The surface covered by the binder was formed by several helices and neighbouring loops of the target, including its C-terminal tail. The target was a metallopeptidase domain-containing protein from unclassified Elusimicrobiota, possibly a single domain of it, and the binder was an 83-residue helical minibinder. All structures and binding outcomes described here were computational predictions, not measurements.

Target sequence: MEDILSFIKATAKERGDELKKIARLRPGALERQGAFLEYMVALETLPKLVWDDIASSRLTYEFYDSRNDVITMDRQLAPASKELLAAILLHSLRHYFAVSRKEPRARGDEGQHDAFEAQAIFWTVIRTEQAGLLNRHHDALASAYARGALPELMERFKDGWLW

Starting binder sequence: MKEKAKALFERAEQLFDELIEAHKGDKDDVFYLEALRYKMKHFYRENADDPERVARQLTYLIAMLKAIQRGSGENSLLAVLEA

Predicted starting complex, target first:
């Protein structure tokens, strides 16, 4: 877990201008994400971070439990690349940030949108050329963000198909 | 509409079988596909009384699975927007 956090911090510190550039691709995205991008530099506050088997009934690779202040990453993800693990963890960190900072948008579809948006921005900067369905999924998510299609994609997958 | 939704579910199940077999050498790909299949089964069971919604959502999923099967990588999620 520490290697993934170090990668996120290094990216935010060394490639912060690239992250902001990608955020400027869509109206309002830098306003929604700017404070989170600054938070990524140091990660001065964190929830509890655990590897565990996520029961298939949760239908996800990770989740943030705001009641217990815990992010769980599925243990089966451990062989994935550092880039993929960082992007997946970042989605939950964005939820944690919104909740801990009491953002008006923290809950429901707005919170989920902002988490996918942050994930898409991050992936655009750190992506690598590699095979695999998780990699292709993140490429498509980044592409949807760049096209302004993220809200429509979320509406189409409102019942939980989008990871 | 119930029969259409059931037919789409069975078609999606067949696509998952084909994709999991085609990707069986990659544990991460199998995990991705199995998680998505499980999500489909859960949705189908939980929404049995709304077959129009089920059919619509399974149509989107099938478009995504076909894109994965064709190997057009970065279009898998985006194929839904064209359906």
């Amino acid at each position: 877990m520490e290697d993934i956090l170090s990668f996120i911090k290094a990216t935010a510190k060394e490639r912060g201008d690239e992250l902001k550039k990608i955020a400027r691709l869509r109206p309002g995205a830098l306003e929604r994400q700017g404070a989170f991008l600054e938070y990524m530099v140091a990660l001065e506050t964190l929830p509890k971070l655990v590897w565990d088997d996520i029961a298939s009934s949760r239908l996800t690779y990770e989740f943030y439990d705001s009641r217990n202040d815990v992010i769980t990453m599925d243990r089966q993800l451990a062989p994935a690349s550092k880039e993929l693990l960082a992007a997946i963890l970042l989605h939950s960190l964005r939820h944690y940030f919104a909740v801990s900072r009491k953002e008006p948008r923290a809950r429901g579809d707005e919170g989920q949108h902002d988490a996918f948006e942050a994930q898409a921005i991050f992936w655009t900067v750190i992506r690598t050329e590699q095979a695999g369905l998780l990699n292709r999924h993140h490429d498509a998510l980044a592409s949807a963000y760049a096209r302004g299609a993220l809200p429509e994609l979320m509406e189409r997958f409102k019942d939980g198909w989008l990871w | 509409m119930k029969e259409k939704a059931k037919a789409l579910f069975e078609r999606a199940e067949q696509l998952f079988d084909e994709l999991i077999e085609a990707h069986k050498g990659d544990k991460d790909d199998v995990f991705y596909l199995e998680a998505l299949r499980y999500k489909m089964k859960h949705f189908y069971r939980e929404n049995a009384d709304d077959p129009e919604r089920v059919a619509r959502q399974l149509t989107y999923l099938i478009a995504m699975l076909k894109a994965i099967q064709r190997g057009s990588g970065e279009n898998s999620l985006l194929a839904v927007l064209e359906a």

The starting binder met the target mainly through helices 2 and 4, with further contacts from helices 1 and 3. Each candidate was built on, and compared with, the best design up to that point, termed the parent sequence.

In the variant with binder Phe31 changed to Asn, predicted recognition of the target was essentially intact. The phenylalanine, in helix 2, had lain against target Tyr61, Asp74, Gln76 and Leu77, whereas asparagine made a backbone hydrogen bond with Tyr61. The polar contact may have offset the lost packing. The parent sequence was retained.

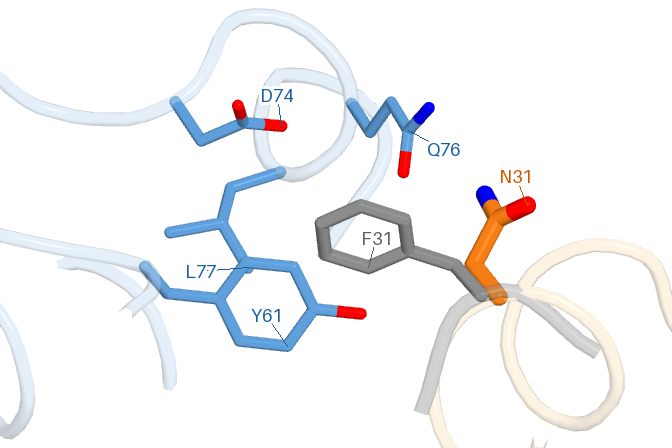
Binder Phe31 to Asn, with the old side chain in gray, the new one in orange, and target Tyr61, Asp74, Gln76 and Leu77 in blue. In every panel, a dashed line is a polar contact in that particular model; the text goes by what most predictions agree on, which may be fewer bonds.

The binder was next altered by Leu33 to Met, which loosened its predicted grip on the target. Both side chains reached from helix 2 to target Leu133, so the contacts did not explain the loss, although flexible methionine may have paid more to settle into the same place. The mutation was discarded.

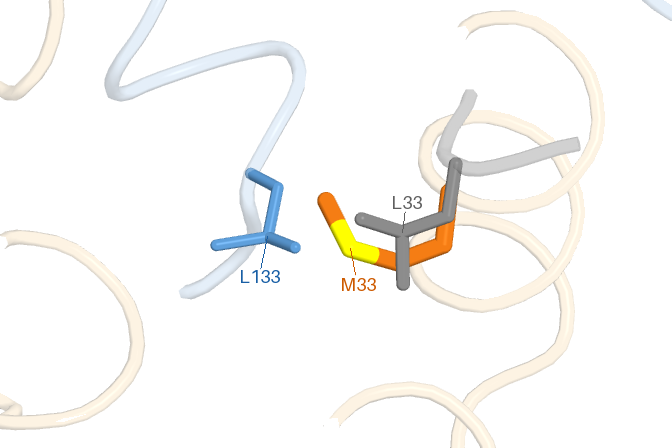
Binder Leu33 to Met, shown with target Leu133.

For the binder in complex with the target, Ala35 to Leu together with Leu36 to Gln was predicted to enhance affinity. Both original helix 2 residues had touched target Trp163. The new Leu35 instead rested on target Ala55, Leu59, Thr60 and Tyr61, while Gln36 only grazed Trp161, and binder Lys39 lost its hydrogen bond to the backbone of target Leu59. Broader nonpolar burial by the leucine was a plausible cause, but neither mutation was tested alone. Both entered the parent sequence.

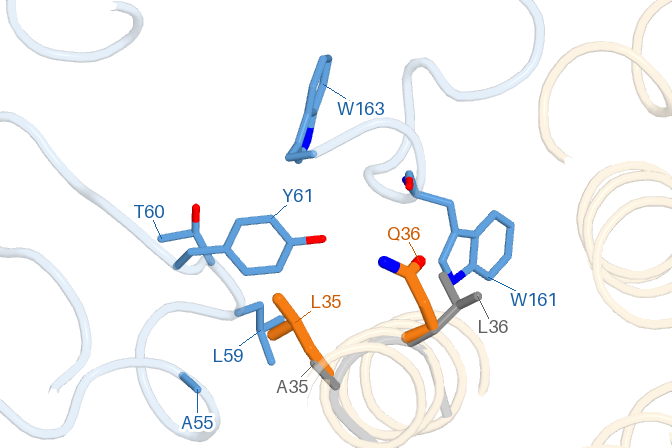
Binder Ala35 to Leu and Leu36 to Gln, shown with target Ala55, Leu59, Thr60, Tyr61, Trp161 and Trp163.

The mutation Leu78 to Val, in binder helix 4, was computed to improve binding relative to the parent sequence. Leucine had contacted target Ala144, and the shorter valine met Arg147. Nearby, binder Leu77 exchanged target His137 for Leu141, binder Val80 shifted its packing from target Arg156 to Leu153, and binder Leu81 gained a backbone hydrogen bond with Arg156. Binder Lys39 lost its bond to the backbone of target Gly160. The smaller side chain may have let helix 4 seat more favorably, and it was carried forward.

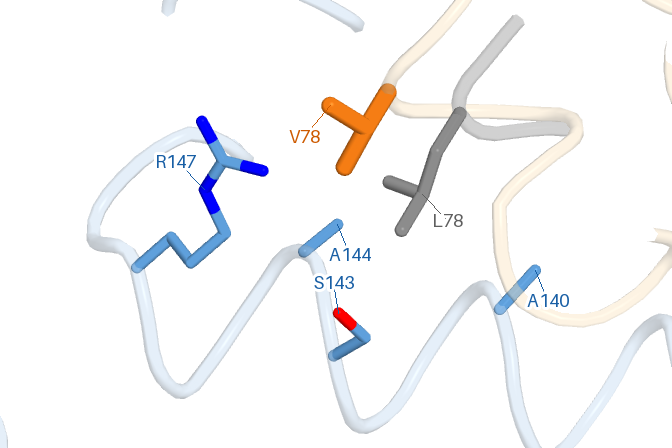
Binder Leu78 to Val, shown with target Ala140, Ser143, Ala144 and Arg147.

With binder Tyr32 to Met and His42 to Leu, both in helix 2, modelled binding came out far weaker than for the parent sequence. Tyrosine had nestled against target Leu133, Leu134 and His137 and was hydrogen-bonded to the histidine. Methionine, lacking both ring and hydroxyl, contacted Tyr61 and Leu134 without that bond. Position 42 stayed against target Leu59, while binder Phe31 and Tyr38 lost target Asp74 and Ser56, respectively. Removal of the tyrosine was the more visible change, but its share of the loss could not be separated. Neither mutation was kept.

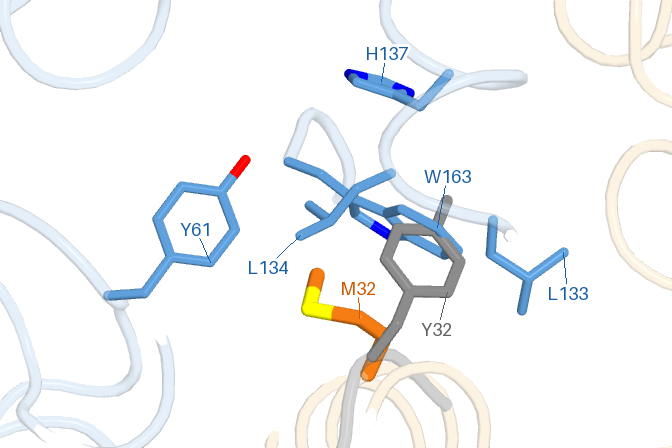
Binder Tyr32 to Met, shown with target Tyr61, Leu133, Leu134, His137 and Trp163.

In the candidate carrying binder His42 to Val and Leu77 to Asn, predicted recognition was far poorer. Val42 preserved the contact with target Leu59. Binder Leu77 had occupied a hydrophobic hollow formed by target Ala140, Leu141, Leu153 and Leu162, whereas asparagine merely brushed His137 and Ala140. Helix 2 also gained some contacts and lost others, including those with target Ala55. A polar amide probably suited the hollow poorly, though a contribution from Val42 could not be excluded. The pair was discarded.

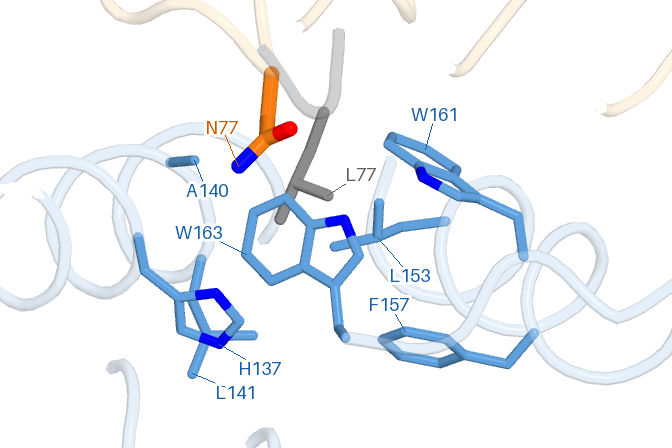
Binder Leu77 to Asn, shown with target His137, Ala140, Leu141, Leu153 and Phe157.

Altering the binder by Glu74 to Lys greatly loosened its computed grip. The glutamate, in the loop before helix 4, had only skimmed target Arg136, Asp139, Ala140 and Ser143. Lysine lay against Asp139, a seemingly suitable partner for a positive side chain, and binder Asp29 and Lys39 gained contacts with target Gly132 and Gly160, respectively. These changes did not account for so large a loss. Glu74 was retained.

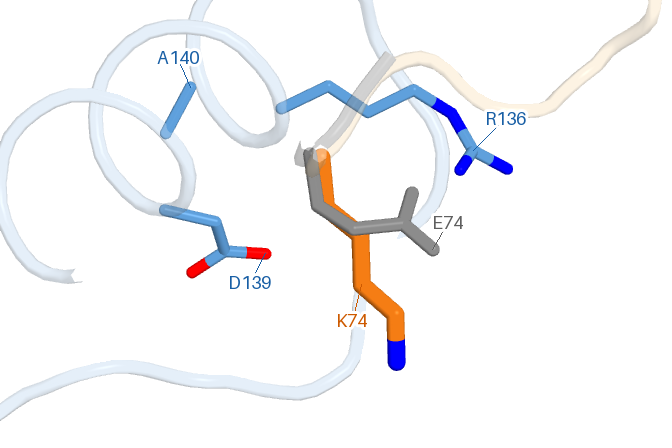
Binder Glu74 to Lys, shown with target Arg136, Asp139 and Ala140.

Within the complex, binder Lys39 to Gly was predicted to be an affinity-reducing change. The lysine had extended from helix 2 along target Leu59 and formed a hydrogen bond to the backbone of Trp163. Glycine had only marginal contact with Leu59 and Trp161. The loss probably reflected the missing hydrocarbon stem and amino group, and perhaps glycine's tendency to destabilize helices. The parent sequence stood.

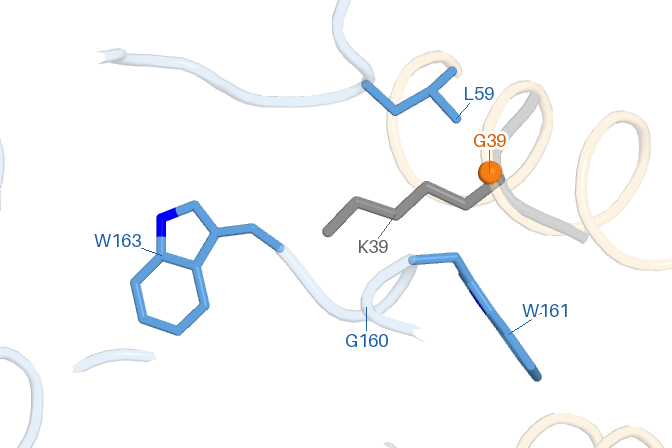
Binder Lys39 to Gly, shown with target Leu59, Gly160, Trp161 and Trp163.

For binder Leu77 to Trp, the prediction was much weaker binding than for the parent sequence. Tryptophan kept target Ala140 and Leu153 but left Leu141 and Leu162, reaching toward Ser143, Ala144 and Arg147 and hydrogen-bonding to Ser143. Binder Val78 and Val80 lost target Arg147 and Leu153, respectively. The indole appeared too bulky for the hollow, and the new hydrogen bonds here and elsewhere evidently did not compensate. The mutation was dropped.

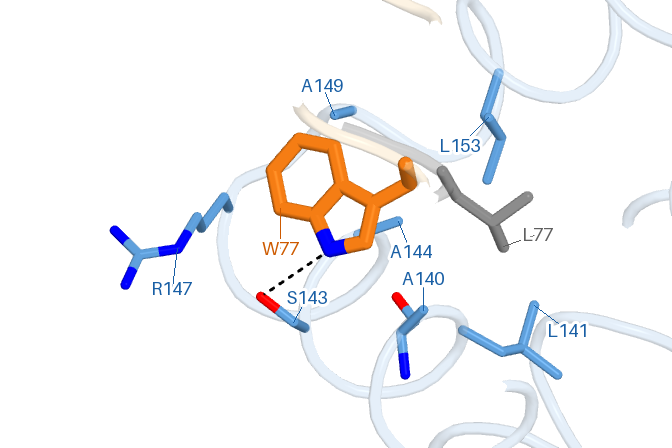
Binder Leu77 to Trp, shown with target Ala140, Leu141, Ser143, Ala144, Arg147 and Leu153.

With binder Asp28 to Leu, predicted binding came out stronger than for the parent sequence. The aspartate, near the start of helix 2, had scarcely reached target Gln76, whereas leucine settled against target Leu77, Ala80 and Leu134. Binder Asp29 gained target Gly132, and binder Tyr38 lost target Ser56. The gain probably came from covering a nonpolar patch that a short, charged side chain had left unused. Leu28 joined the parent sequence.

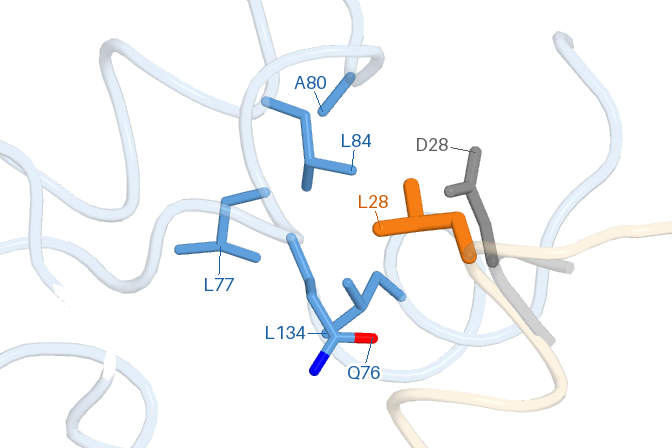
Binder Asp28 to Leu, shown with target Gln76, Leu77, Ala80, Leu84 and Leu134.

In the binder Phe43 to Tyr variant, computed recognition was about the same. Either ring, late in helix 2, leaned on Asp159 in the target's tail. The added hydroxyl found no hydrogen-bonding partner on the target, consistent with the neutral result. Phe43 was kept.

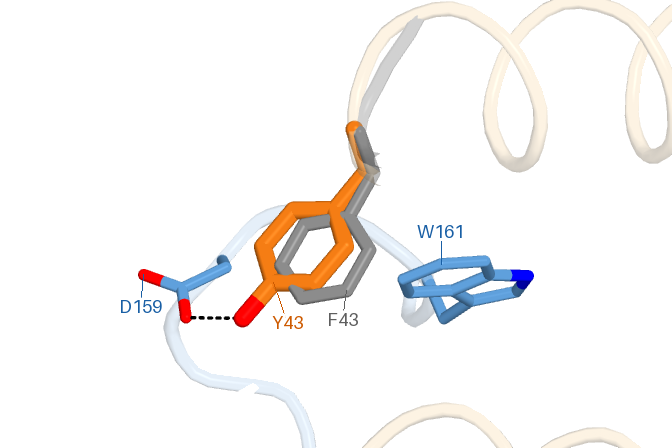
Binder Phe43 to Tyr, shown with target Asp159 and Trp161.

The binder was then altered by Asp29 to Gln and Leu77 to Val, and its predicted grip was greatly loosened. In helix 2, Gln29 preserved the aspartate's contacts with target Gly132 and Leu133, including the hydrogen bond to the Leu133 backbone. In helix 4, valine kept target Ala140 and Leu153 but no longer reached His137. Binder His23 lost target Leu133, and binder Phe31 and Leu35 lost target Ala55, while binder Tyr32 and Tyr38 gained contacts. Valine may have underfilled the hollow, but either mutation could have been responsible. Neither was adopted.

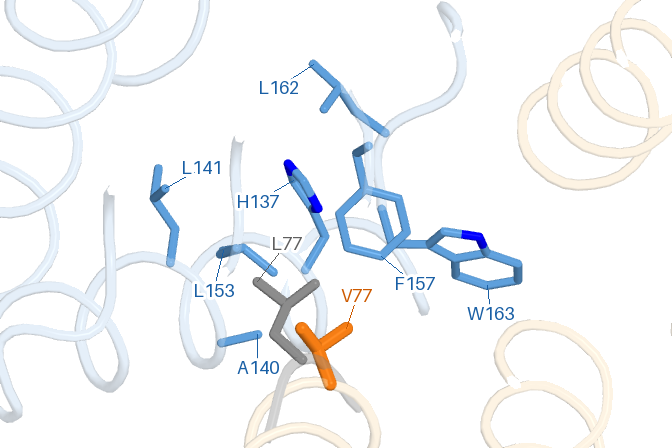
Binder Leu77 to Val, shown with target His137, Ala140, Leu141, Leu153 and Leu162.

In the modelled complex, binder Tyr60 to Trp was an affinity-neutral change. Both aromatic side chains projected from helix 3 onto target Arg156 and Phe157. The larger ring reached no additional partner, suggesting that tyrosine already covered the available surface. The parent sequence was unchanged.

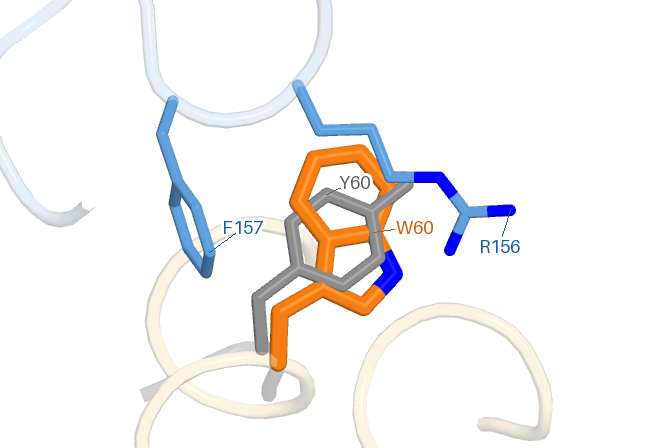
Binder Tyr60 to Trp, shown with target Arg156 and Phe157.

The mutation Asp29 to His was predicted to weaken binding greatly relative to the parent sequence. Histidine retained the contacts with target Gly132 and Leu133 and the hydrogen bond to the Leu133 backbone, and binder Tyr32 gained target Tyr61, so the contacts offered no explanation. As with glutamine, a larger, essentially neutral residue had replaced the aspartate, suggesting that its compact shape or negative charge mattered. Asp29 was retained.

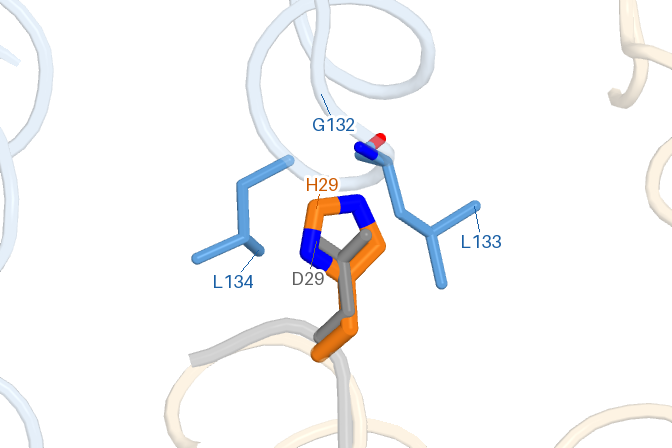
Binder Asp29 to His, shown with target Gly132, Leu133 and Leu134.

With binder Glu74 to Arg, computed binding came out about equal to that of the parent sequence. Where glutamate had made only glancing contacts, arginine lay against target Arg136 and Asp139 and formed salt bridges with Glu129 and Asp139. It also approached the like charges of target Arg127 and Arg136, and binder Leu28 lost target Leu77 and Leu134, so gains and losses may have cancelled. Positive charge alone therefore could not explain the earlier lysine result. The mutation was not adopted.

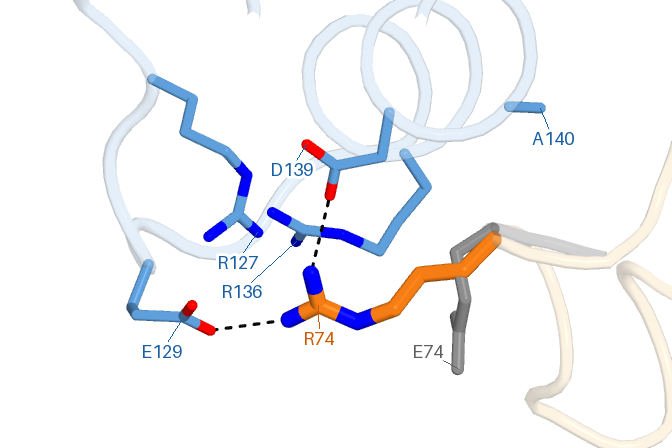
Binder Glu74 to Arg, shown with target Arg127, Glu129, Arg136, Asp139 and Ala140.

The best design overall carried Asp28 to Leu, Ala35 to Leu, Leu36 to Gln and Leu78 to Val. It was predicted to bind far better than the starting design, and its interface was modelled with confidence.

Final binder sequence: MKEKAKALFERAEQLFDELIEAHKGDKLDVFYLELQRYKMKHFYRENADDPERVARQLTYLIAMLKAIQRGSGENSLVAVLEA

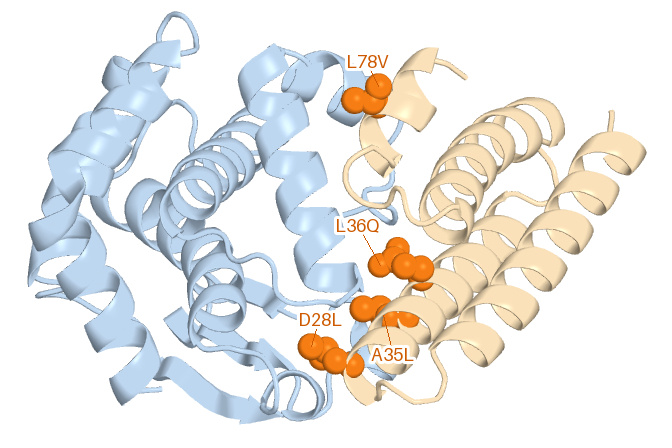
The final complex, with the target in pale blue, the binder in pale orange and the side chains that differ from the start as orange spheres.

Taken together, the predictions favored nonpolar side chains sized to the target's hydrophobic patches. On binder helix 2, these were Leu28 against target Leu77, Ala80 and Leu134, Leu33 against target Leu133, and Leu35, tested only alongside Gln36, against target Ala55 and Leu59 to Tyr61. On helix 4, they favored compact Val78 beside target Arg147 and Leu77 in the hollow around target Ala140 and Leu153. Every candidate that replaced binder Leu77 fared far worse, though only tryptophan was tested alone.

The predictions also favored keeping binder Asp29 at the backbone of target Leu133, and the long Lys39 side chain between target Leu59 and the tail. Binder Tyr32 and His42 appeared worth keeping on the weaker evidence of paired mutations. Binder positions 43 and 60 tolerated another aromatic residue, position 31 tolerated asparagine and position 74 tolerated arginine, all without predicted gain. The changes to avoid in the binder were histidine at 29, methionine at 33, glycine at 39, lysine at 74 and a bulky ring, or probably a smaller or polar side chain, at 77.